# Reading an antibody interface on a heavy metal transporter domain

Target, a heavy metal transporter from Pseudomonadota (perhaps one domain of it): MLKLKVQEMNCGHCVSSVTKAIKKVDPNADVQVDLGSGLVTVDTSVGSEAVRAAVKDAGYPNELAA

Starting antibody, VH then VL: VH: QVQLVQSGAEVKKPGSSVKVSCKASGGIFKNLALSWVRQAPGQGLEWMGWIMIVYRATNYAQKFQGRVIITADESSNTAYMELNSLKSEDTAVYYCAKLNLTYSTKNPDDYQVALDIWGQGTMVTVSS VL: DIVLTQTPLSLPVSLGDQASISCRSSQSLDDGIFGNNLHWYLQKPGQSPKLLIYKVSNRFSGVPDRFSGSGSGTDFTLKISRVEAEDLGVYFCSQIDDYFETTFGAGTKLELK

The two are predicted to dock like this:
Amino acid sequence: MLKLKVQEMNCGHCVSSVTKAIKKVDPNADVQVDLGSGLVTVDTSVGSEAVRAAVKDAGYPNELAA
Amino acid sequence: QVQLVQSGAEVKKPGSSVKVSCKASGGIFKNLALSWVRQAPGQGLEWMGWIMIVYRATNYAQKFQGRVIITADESSNTAYMELNSLKSEDTAVYYCAKLNLTYSTKNPDDYQVALDIWGQGTMVTVSS
Amino acid sequence: DIVLTQTPLSLPVSLGDQASISCRSSQSLDDGIFGNNLHWYLQKPGQSPKLLIYKVSNRFSGVPDRFSGSGSGTDFTLKISRVEAEDLGVYFCSQIDDYFETTFGAGTKLELK
């Protein structure tokens, strides 16, 4: 279970973009977004570096959360 | 459970301003997204704007752009809605409400983008 | 801009009746990712609105199963299978767009005959 603190998700298409970016690297991932906190939780078999890079490349700076 | 408690009723003159407070408890204030909605007597609901506190981001309904300012004070866990240049047609009950902004690919129908917790409302009367 | 049109604006009922409230959107609400973001709120006399049904057909916590929602695209319906006294008040449909801007219908007052 990967947790990211994601910046700048202040709209509905932001959720779609982040979700699509993650699904591109792991089509089987389950993504949970809490836009109020900026927390994105990813159930994935792909490494955290690939997921973080995909989200960043979609335009959303991010860091690992505890 | 998040609870929203608003400031008391106010009577204002035309041309003045009002600042309504909305104090949150039972959650992490920085993680809240709050909308402001008003209801003129005997009328329907009218959305005014929202704030996402984590990003300090606001968005205002076009009708109120330039007259409304929505802010948050993390030290007091309190959000504010200030409406300037008041007119008699601004007489209304003003609500703050928590905007539930959760989404899940596993269960996409749950808790999606709705106002799930409402403050008790603040009556603002604008009269000469 | 999206306009939600509720009909009827006033719905007189007797207790135990079935009630049906319509909400029509000026544009399709099917956004392909979130689905139809059409919600129903109930405002009882003297109270704040409360979320009743979210995303067309999902009952919010504590909402009795006599409430049901249906519809897609532009046409949505809220039904109450057997009206009880606690169901009286004003029902609002609502939608929220990709910028989290909210639109409300004008409301339908459910009241005793």

## The target site and the chains that meet it

The antibody's variable domains cover one face of this small domain. The target contributes the strand Lys5-Val6, the loop Gln7 to Cys11, the helix beginning at Gly12, the strand Asp30 to Asp34 and the loop Leu35 to Ser37. Cys11 to Cys14 form the CxxC motif typical of metal-binding domains in this family.

In the starting model, VH lies along Val31, Val33 and Leu35 with CDR-H3 and reaches the two loops with CDR-H2. VL covers Asn10 to Val15, mainly through Phe34, Tyr99 and Phe100. Residues are numbered sequentially along each chain, not by an antibody scheme.

Every structure and binding effect here is a computed estimate that only experiments could confirm. Each variant is compared with the best design so far, and its substitutions are kept only if it is predicted to bind better.

## Around the Leu35 to Ser37 loop

Is the VH M52I variant predicted to be a stronger or weaker binder than the starting design, the best so far?

Neither; it is predicted to be about on par, and Met52 stays. This CDR-H2 residue packs against target Asn10 and Leu35. Ile52 only grazes Leu35 and Gly36, and neighboring VH Val54 loses its packing on Gly36. One hydrophobic side chain replaces another, which may be why the thinner contact costs little.

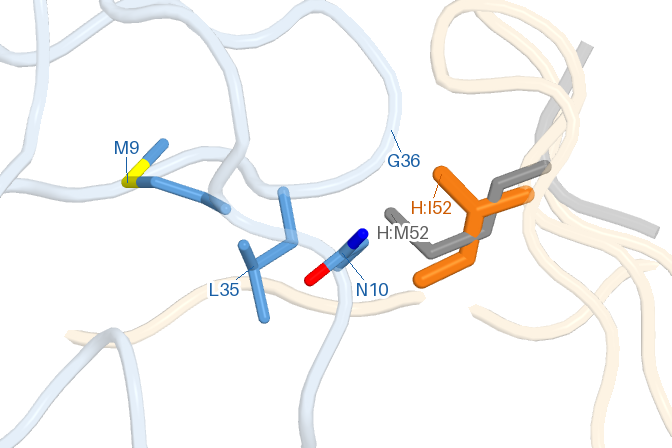
VH M52I near target Met9, Asn10, Leu35 and Gly36, with the old side chain gray, the new one orange and target residues blue. Each close-up shows one of several predicted models, with close polar atoms joined by dashes; the discussion ignores those that don't recur across predictions.

What does VL E101R do to the predicted strength of the complex?

Nothing notable, so Glu101 remains. The residue is in CDR-L3 but has no steady contact with the target, and neither does Arg101. Nearby VL Tyr99 picks up packing on target Cys11. Reversing a charge probably matters little here because the side chain stays clear of the target.

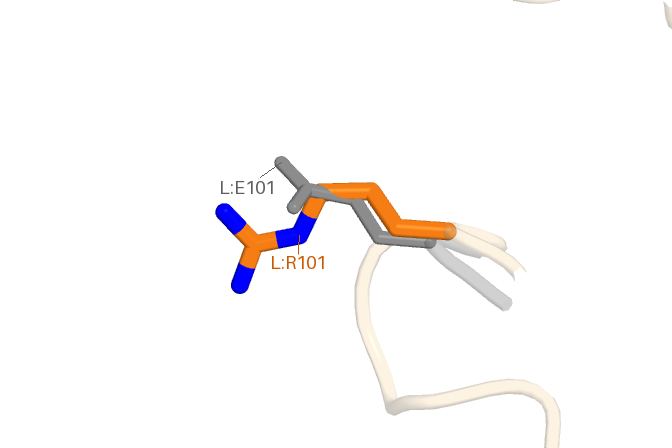
VL E101R, with no target residue close enough to be drawn.

Up, down or flat: where is binding predicted to go after VH N31G?

Flat, and Asn31 is retained. In CDR-H1, Asn31 packs on target Ser37; Gly31, with no side chain, just brushes Gly36 and Ser37. The original contact is probably a minor one.

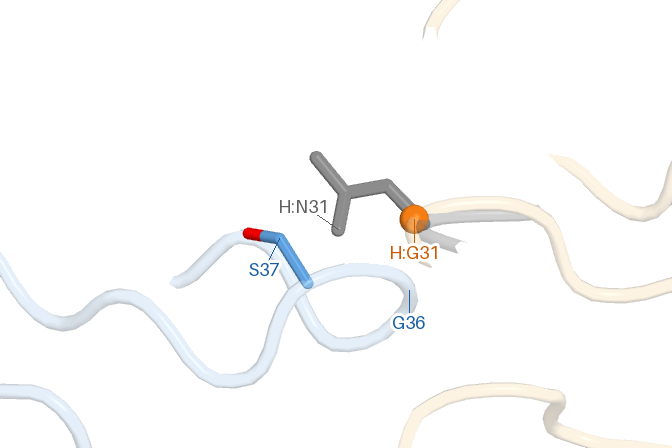
VH N31G near target Gly36 and Ser37.

## Tyr55 and the aromatic contacts

Choose one label for the predicted effect of VH Y55F + VL F34L: beneficial, detrimental or neutral.

Detrimental, so neither substitution is kept. In CDR-H2, the Tyr55 side chain hydrogen-bonds to the backbone of target Val6 and Met9 and packs on Gln7, Glu8 and Met9; Phe55 keeps only the Gln7 packing. In CDR-L1, Phe34 packs on Gly12 and Val15, while Leu34 has no steady contact. VH Val54 also loses Gly36. Both changes strip away contact, so either could be responsible.

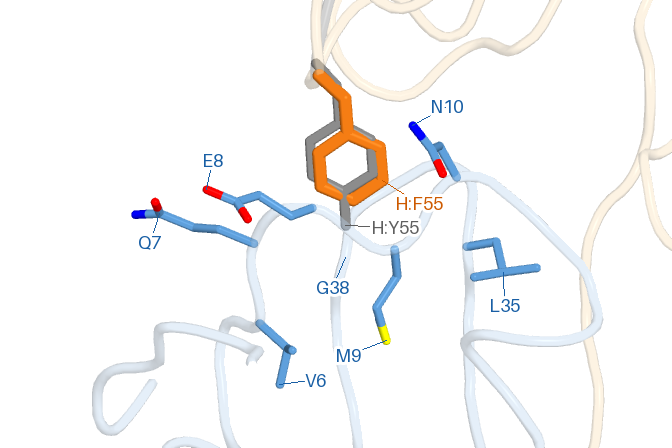
VH Y55F near target Val6, Gln7, Glu8, Met9, Asn10, Leu35 and Gly38.

If the VH L101I variant were made, would it be expected to lose grip on the target?

No, its predicted grip stays the same, and Leu101 is left in place. This CDR-H3 residue packs on target Leu35 and shares a backbone-to-backbone hydrogen bond with it. Ile101 does both as well, as might be expected of a hydrophobic side chain of the same size.

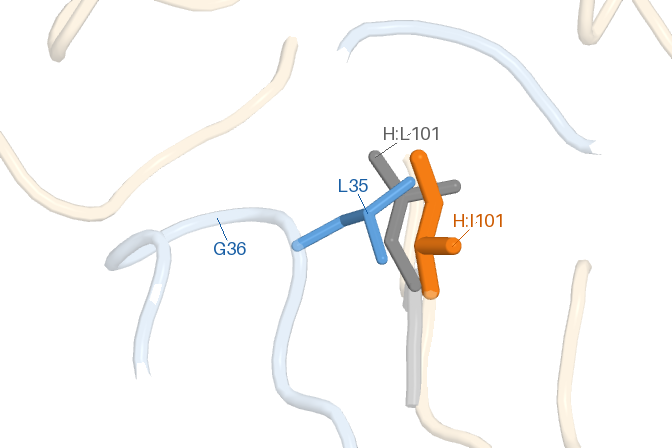
VH L101I near target Leu35 and Gly36.

Assess whether VH Y103R + VL F100L is predicted to damage binding to the target.

It is; predicted binding suffers, and both original residues stay. Tyr103, in CDR-H3, packs on target Val15 and Val33 and pairs with Val33 through the backbone. Phe100, in CDR-L3, packs on Asn10, Cys11, Gly12 and Leu35. The model cannot place either replacement reliably, so their new contacts are unknown. A charged Arg seems a poor match for two valines, but the pair does not show which change does the harm.

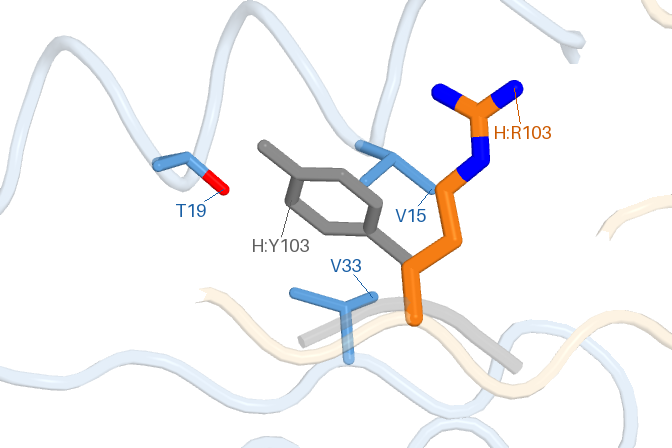
VH Y103R near target Val15, Thr19 and Val33.

Is the VH Y55T variant predicted to bind more strongly or more weakly than the best design so far?

Neither; the two are predicted to be about equal, and Tyr55 is retained. Yet Thr55 merely skims target Asn10, giving up the hydrogen bonds and packing of Tyr55. VH Val54 loses Gly36 and Ser37, and VH Tyr103 loses its packing on Val33. The contacts do not explain why so much loss carries no predicted penalty.

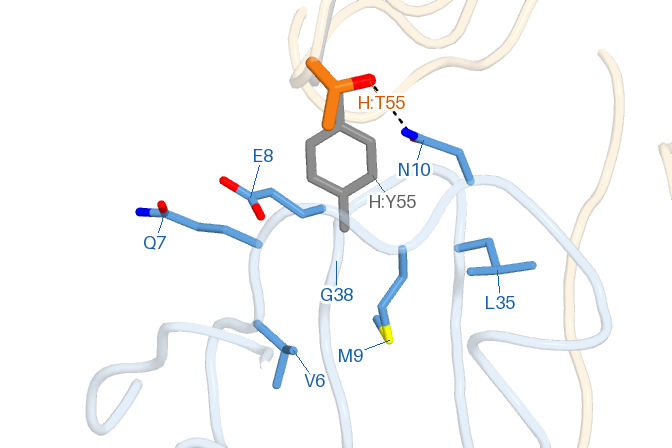
VH Y55T near target Val6, Gln7, Glu8, Met9, Asn10, Leu35 and Gly38.

## CDR-H3 along the target strand

What is VH S104N + A114N predicted to do to the strength of the complex?

Nothing notable, so neither change is carried forward. Ser104 lightly touches target Val31 and Gln32, and so does Asn104. Residue 114 has no steady target contact as Ala or as Asn. The only listed loss is VH Val54's packing on Gly36. Asn104 is polar like Ser, which may be why this spot accepts it.

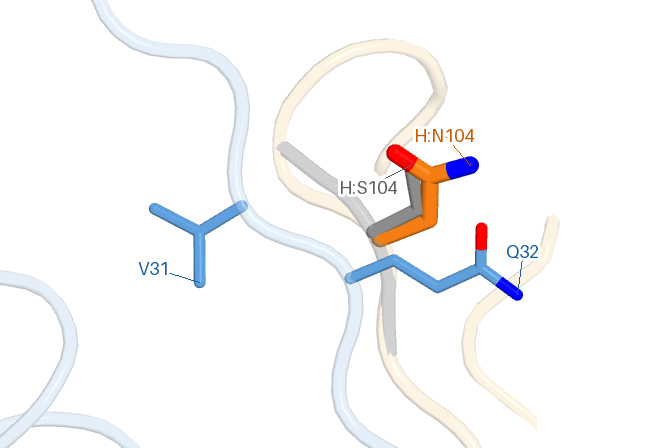
VH S104N near target Val31 and Gln32.

Predicted binding after VH V54S + L101F: up, down or flat?

Flat, and the original pair stays. In CDR-H2, Val54 packs on target Gly36 and Ser37, whereas Ser54 makes only passing contact with them and Lys5. In CDR-H3, Phe101 keeps Leu35 and adds packing on Val15, but the backbone hydrogen bond with Leu35 disappears. The larger hydrophobic surface of Phe may offset losses elsewhere, though the pair cannot prove it.

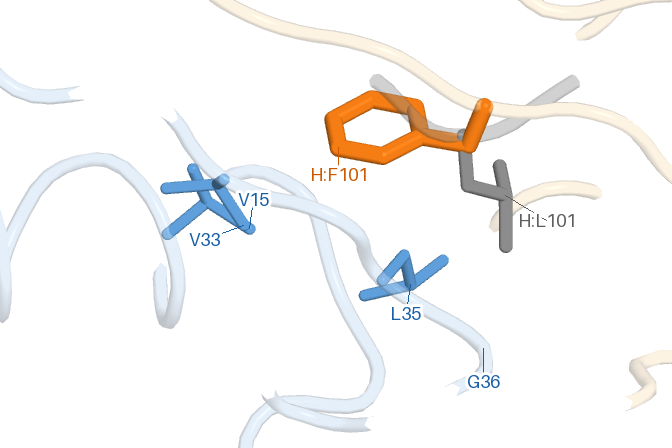
VH L101F near target Val15, Val33, Leu35 and Gly36.

Which label fits the predicted effect of VH T105W + VL F100Y: beneficial, detrimental or neutral?

Detrimental, by a large margin, so both are dropped. Thr105, in CDR-H3, packs on target Lys23 and Val31. Its backbone pairs with that of Val31, and its side chain also hydrogen-bonds to the Val31 backbone. The model gives no trustworthy position for Trp105 or Tyr100. Trp is far bulkier than Thr and may not fit, but the share due to F100Y is unknown.

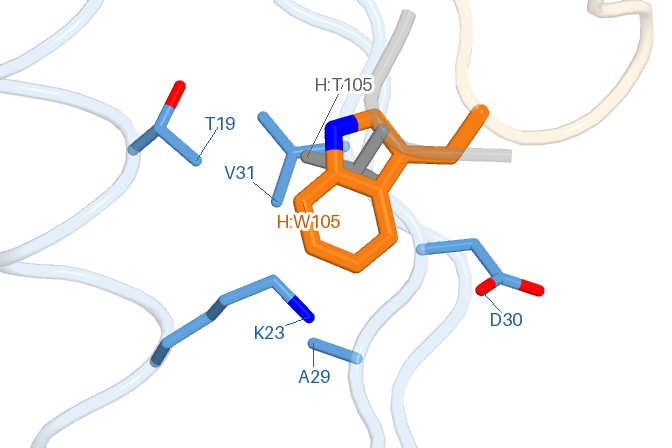
VH T105W near target Thr19, Lys23, Ala29, Asp30 and Val31.

## CDR-L1 and the CDR-H2 loop

Would the VL D31G variant be expected to lose grip on the target?

No, its grip is predicted to tighten, and Gly31 is carried into every later variant. Neither Asp31 nor Gly31, in CDR-L1, has a steady target contact. The visible change is in CDR-L3, where Tyr99 gains a hydrogen bond to target His13. That bond may contribute, but the contacts do not show how residue 31 brings it about.

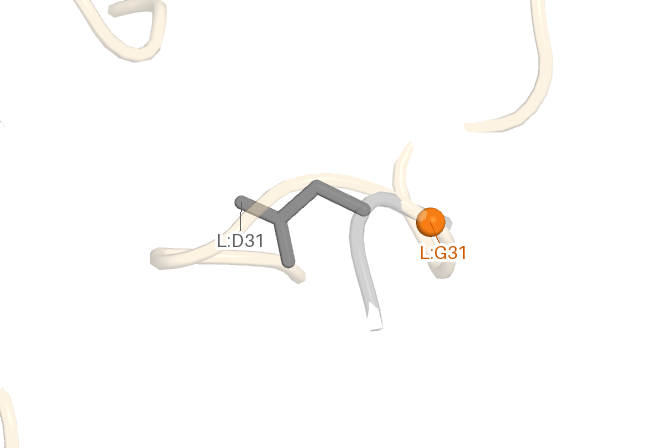
VL D31G, with no target residue close enough to be drawn.

Does VH M52I + Y55F damage predicted binding to the target?

It does; binding is predicted to suffer, and both substitutions are rejected. Ile52 keeps Asn10 but loses Leu35. In the best design so far, Tyr55 hydrogen-bonds to the Val6 backbone and packs on Gln7, Glu8 and Met9; Phe55 retains only Gln7 and Met9. VH Thr105 also loses packing on Val31. Phe lacks the hydroxyl for that hydrogen bond, but Y55T gave it up without a predicted penalty, so this loss alone is not a sufficient explanation.

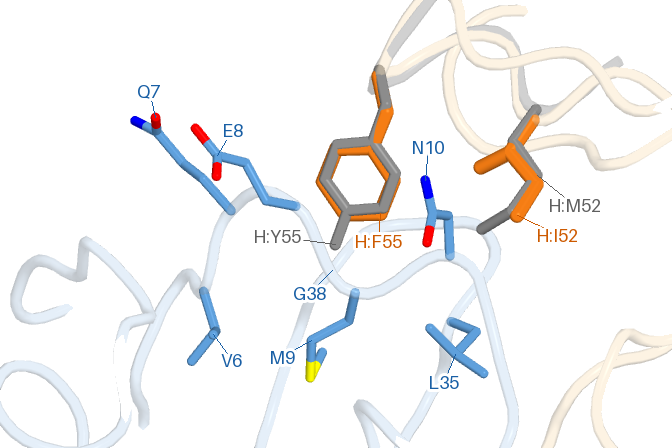
VH M52I + Y55F near target Val6, Gln7, Glu8, Met9, Asn10, Leu35 and Gly38.

## The ends and middle of CDR-H3

Is the VH N100Q + Y111T variant predicted to be a stronger or weaker binder than the best design so far?

Stronger, by a large predicted margin, and both substitutions are carried forward with VL Gly31. Residues 100 and 111 lie toward opposite ends of CDR-H3, and neither has a steady target contact before or after the change. The contacts therefore do not explain the gain, nor does the pair show which substitution matters.

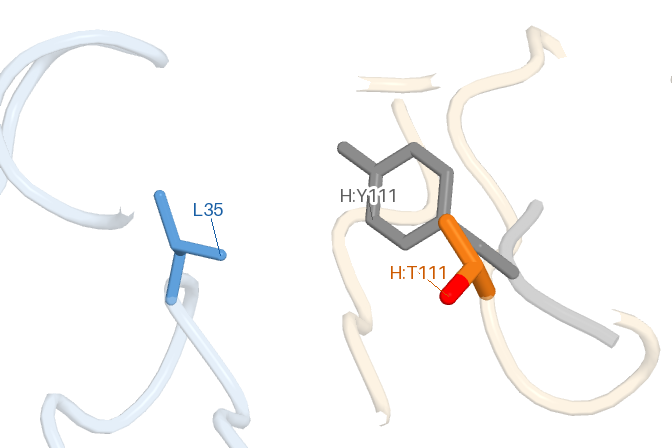
VH Y111T near target Leu35.

What does VH T105V do to the predicted strength of the complex?

It weakens it, so Thr105 stays. Val105 keeps the backbone pairing with target Val31 and packs on it, but loses Lys23 and the side-chain hydrogen bond to the Val31 backbone. Val is close to Thr in size but has no hydroxyl, so the missing hydrogen bond is a likely reason.

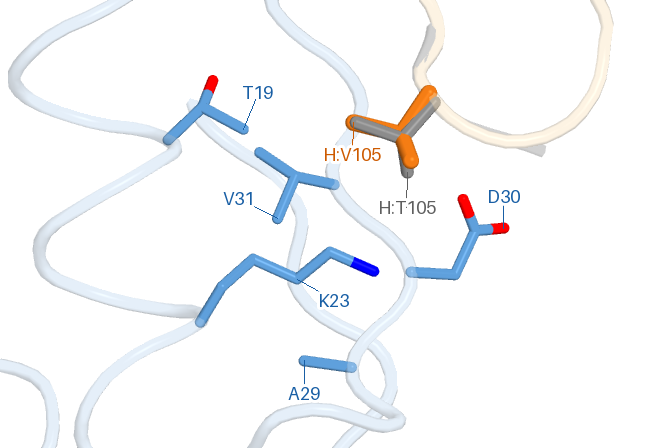
VH T105V near target Thr19, Lys23, Ala29, Asp30 and Val31.

## The CDR-L3 tip and VH Ser104

Up, down or flat: what is the prediction for binding after VL Y99F + F100Y?

Down, and the original order, Tyr then Phe, is kept. Phe99 still packs on target His13 and adds Cys11, but loses the hydrogen bond to His13. Tyr100 keeps the packing of Phe100 on Asn10, Cys11 and Leu35, and adds Gly12 as well as side-chain hydrogen bonds to the backbone of Cys11 and Gly12. Losing the His13 bond may outweigh these gains, but the paired change leaves that open.

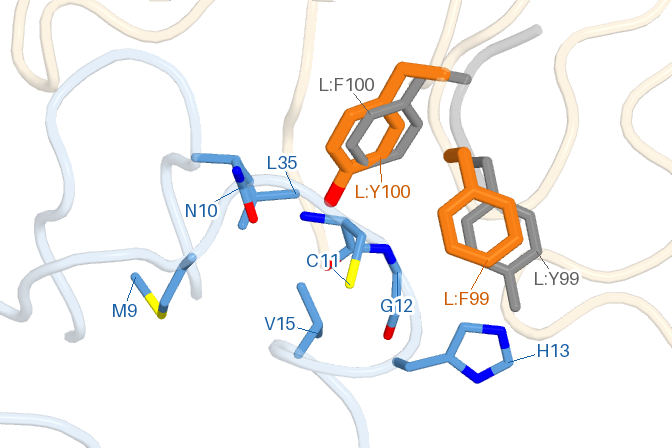
VL Y99F + F100Y near target Met9, Asn10, Cys11, Gly12, His13, Val15 and Leu35.

Choose a label for VH S104T, judged by its predicted effect: beneficial, detrimental or neutral.

Detrimental, so Ser104 remains. Thr104 turns a light touch into packing on target Gln32, while neighboring Thr105 loses its packing on Val31. That loss may outweigh the gain. Size alone is not the answer, since the larger Asn104 was tolerated alongside A114N in an earlier background.

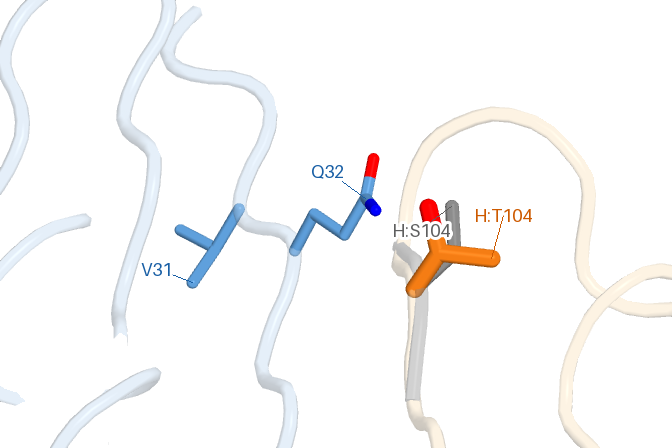
VH S104T near target Val31 and Gln32.

## The assembled interface

The best design overall carries VL D31G and VH N100Q + Y111T, and is predicted to bind far better than the start: VH: QVQLVQSGAEVKKPGSSVKVSCKASGGIFKNLALSWVRQAPGQGLEWMGWIMIVYRATNYAQKFQGRVIITADESSNTAYMELNSLKSEDTAVYYCAKLQLTYSTKNPDDTQVALDIWGQGTMVTVSS VL: DIVLTQTPLSLPVSLGDQASISCRSSQSLDGGIFGNNLHWYLQKPGQSPKLLIYKVSNRFSGVPDRFSGSGSGTDFTLKISRVEAEDLGVYFCSQIDDYFETTFGAGTKLELK

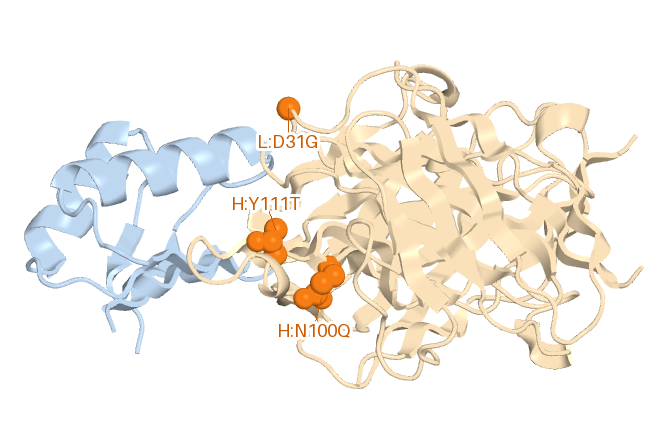
The whole final complex, with the target pale blue, the binder pale orange and the side chains that differ from the start as orange spheres.

## What this target wants from a binder

The predictions favor a CDR-H3 that runs along target Val31, Val33 and Leu35. VH 105 has the clearest requirement: a small side chain with a hydroxyl, as in Thr. Val alone is predicted to be worse, and Trp fares far worse in a pair. VH 101 needs a hydrophobic residue, with some freedom of shape. Tyr103 suits Val15 and Val33, and Arg there is a risk, though it was tested only alongside another change.

On VL, the predictions favor Tyr99 beside His13 and Phe100 over Asn10, Cys11 and Leu35. Every variant that alters Phe100 is predicted to be worse, but always with a second substitution. VH Tyr55 is less certain: Phe appears only in weaker pairs, while Thr alone is neutral. VH 52 tolerates Ile by itself.

Positions without target contact deserve attention too, since the predicted gains come from VL Gly31 and the VH Gln100 and Thr111 pair. What to avoid is bulk or a lost hydroxyl at VH 105, and the assumption that more contacts must mean tighter binding.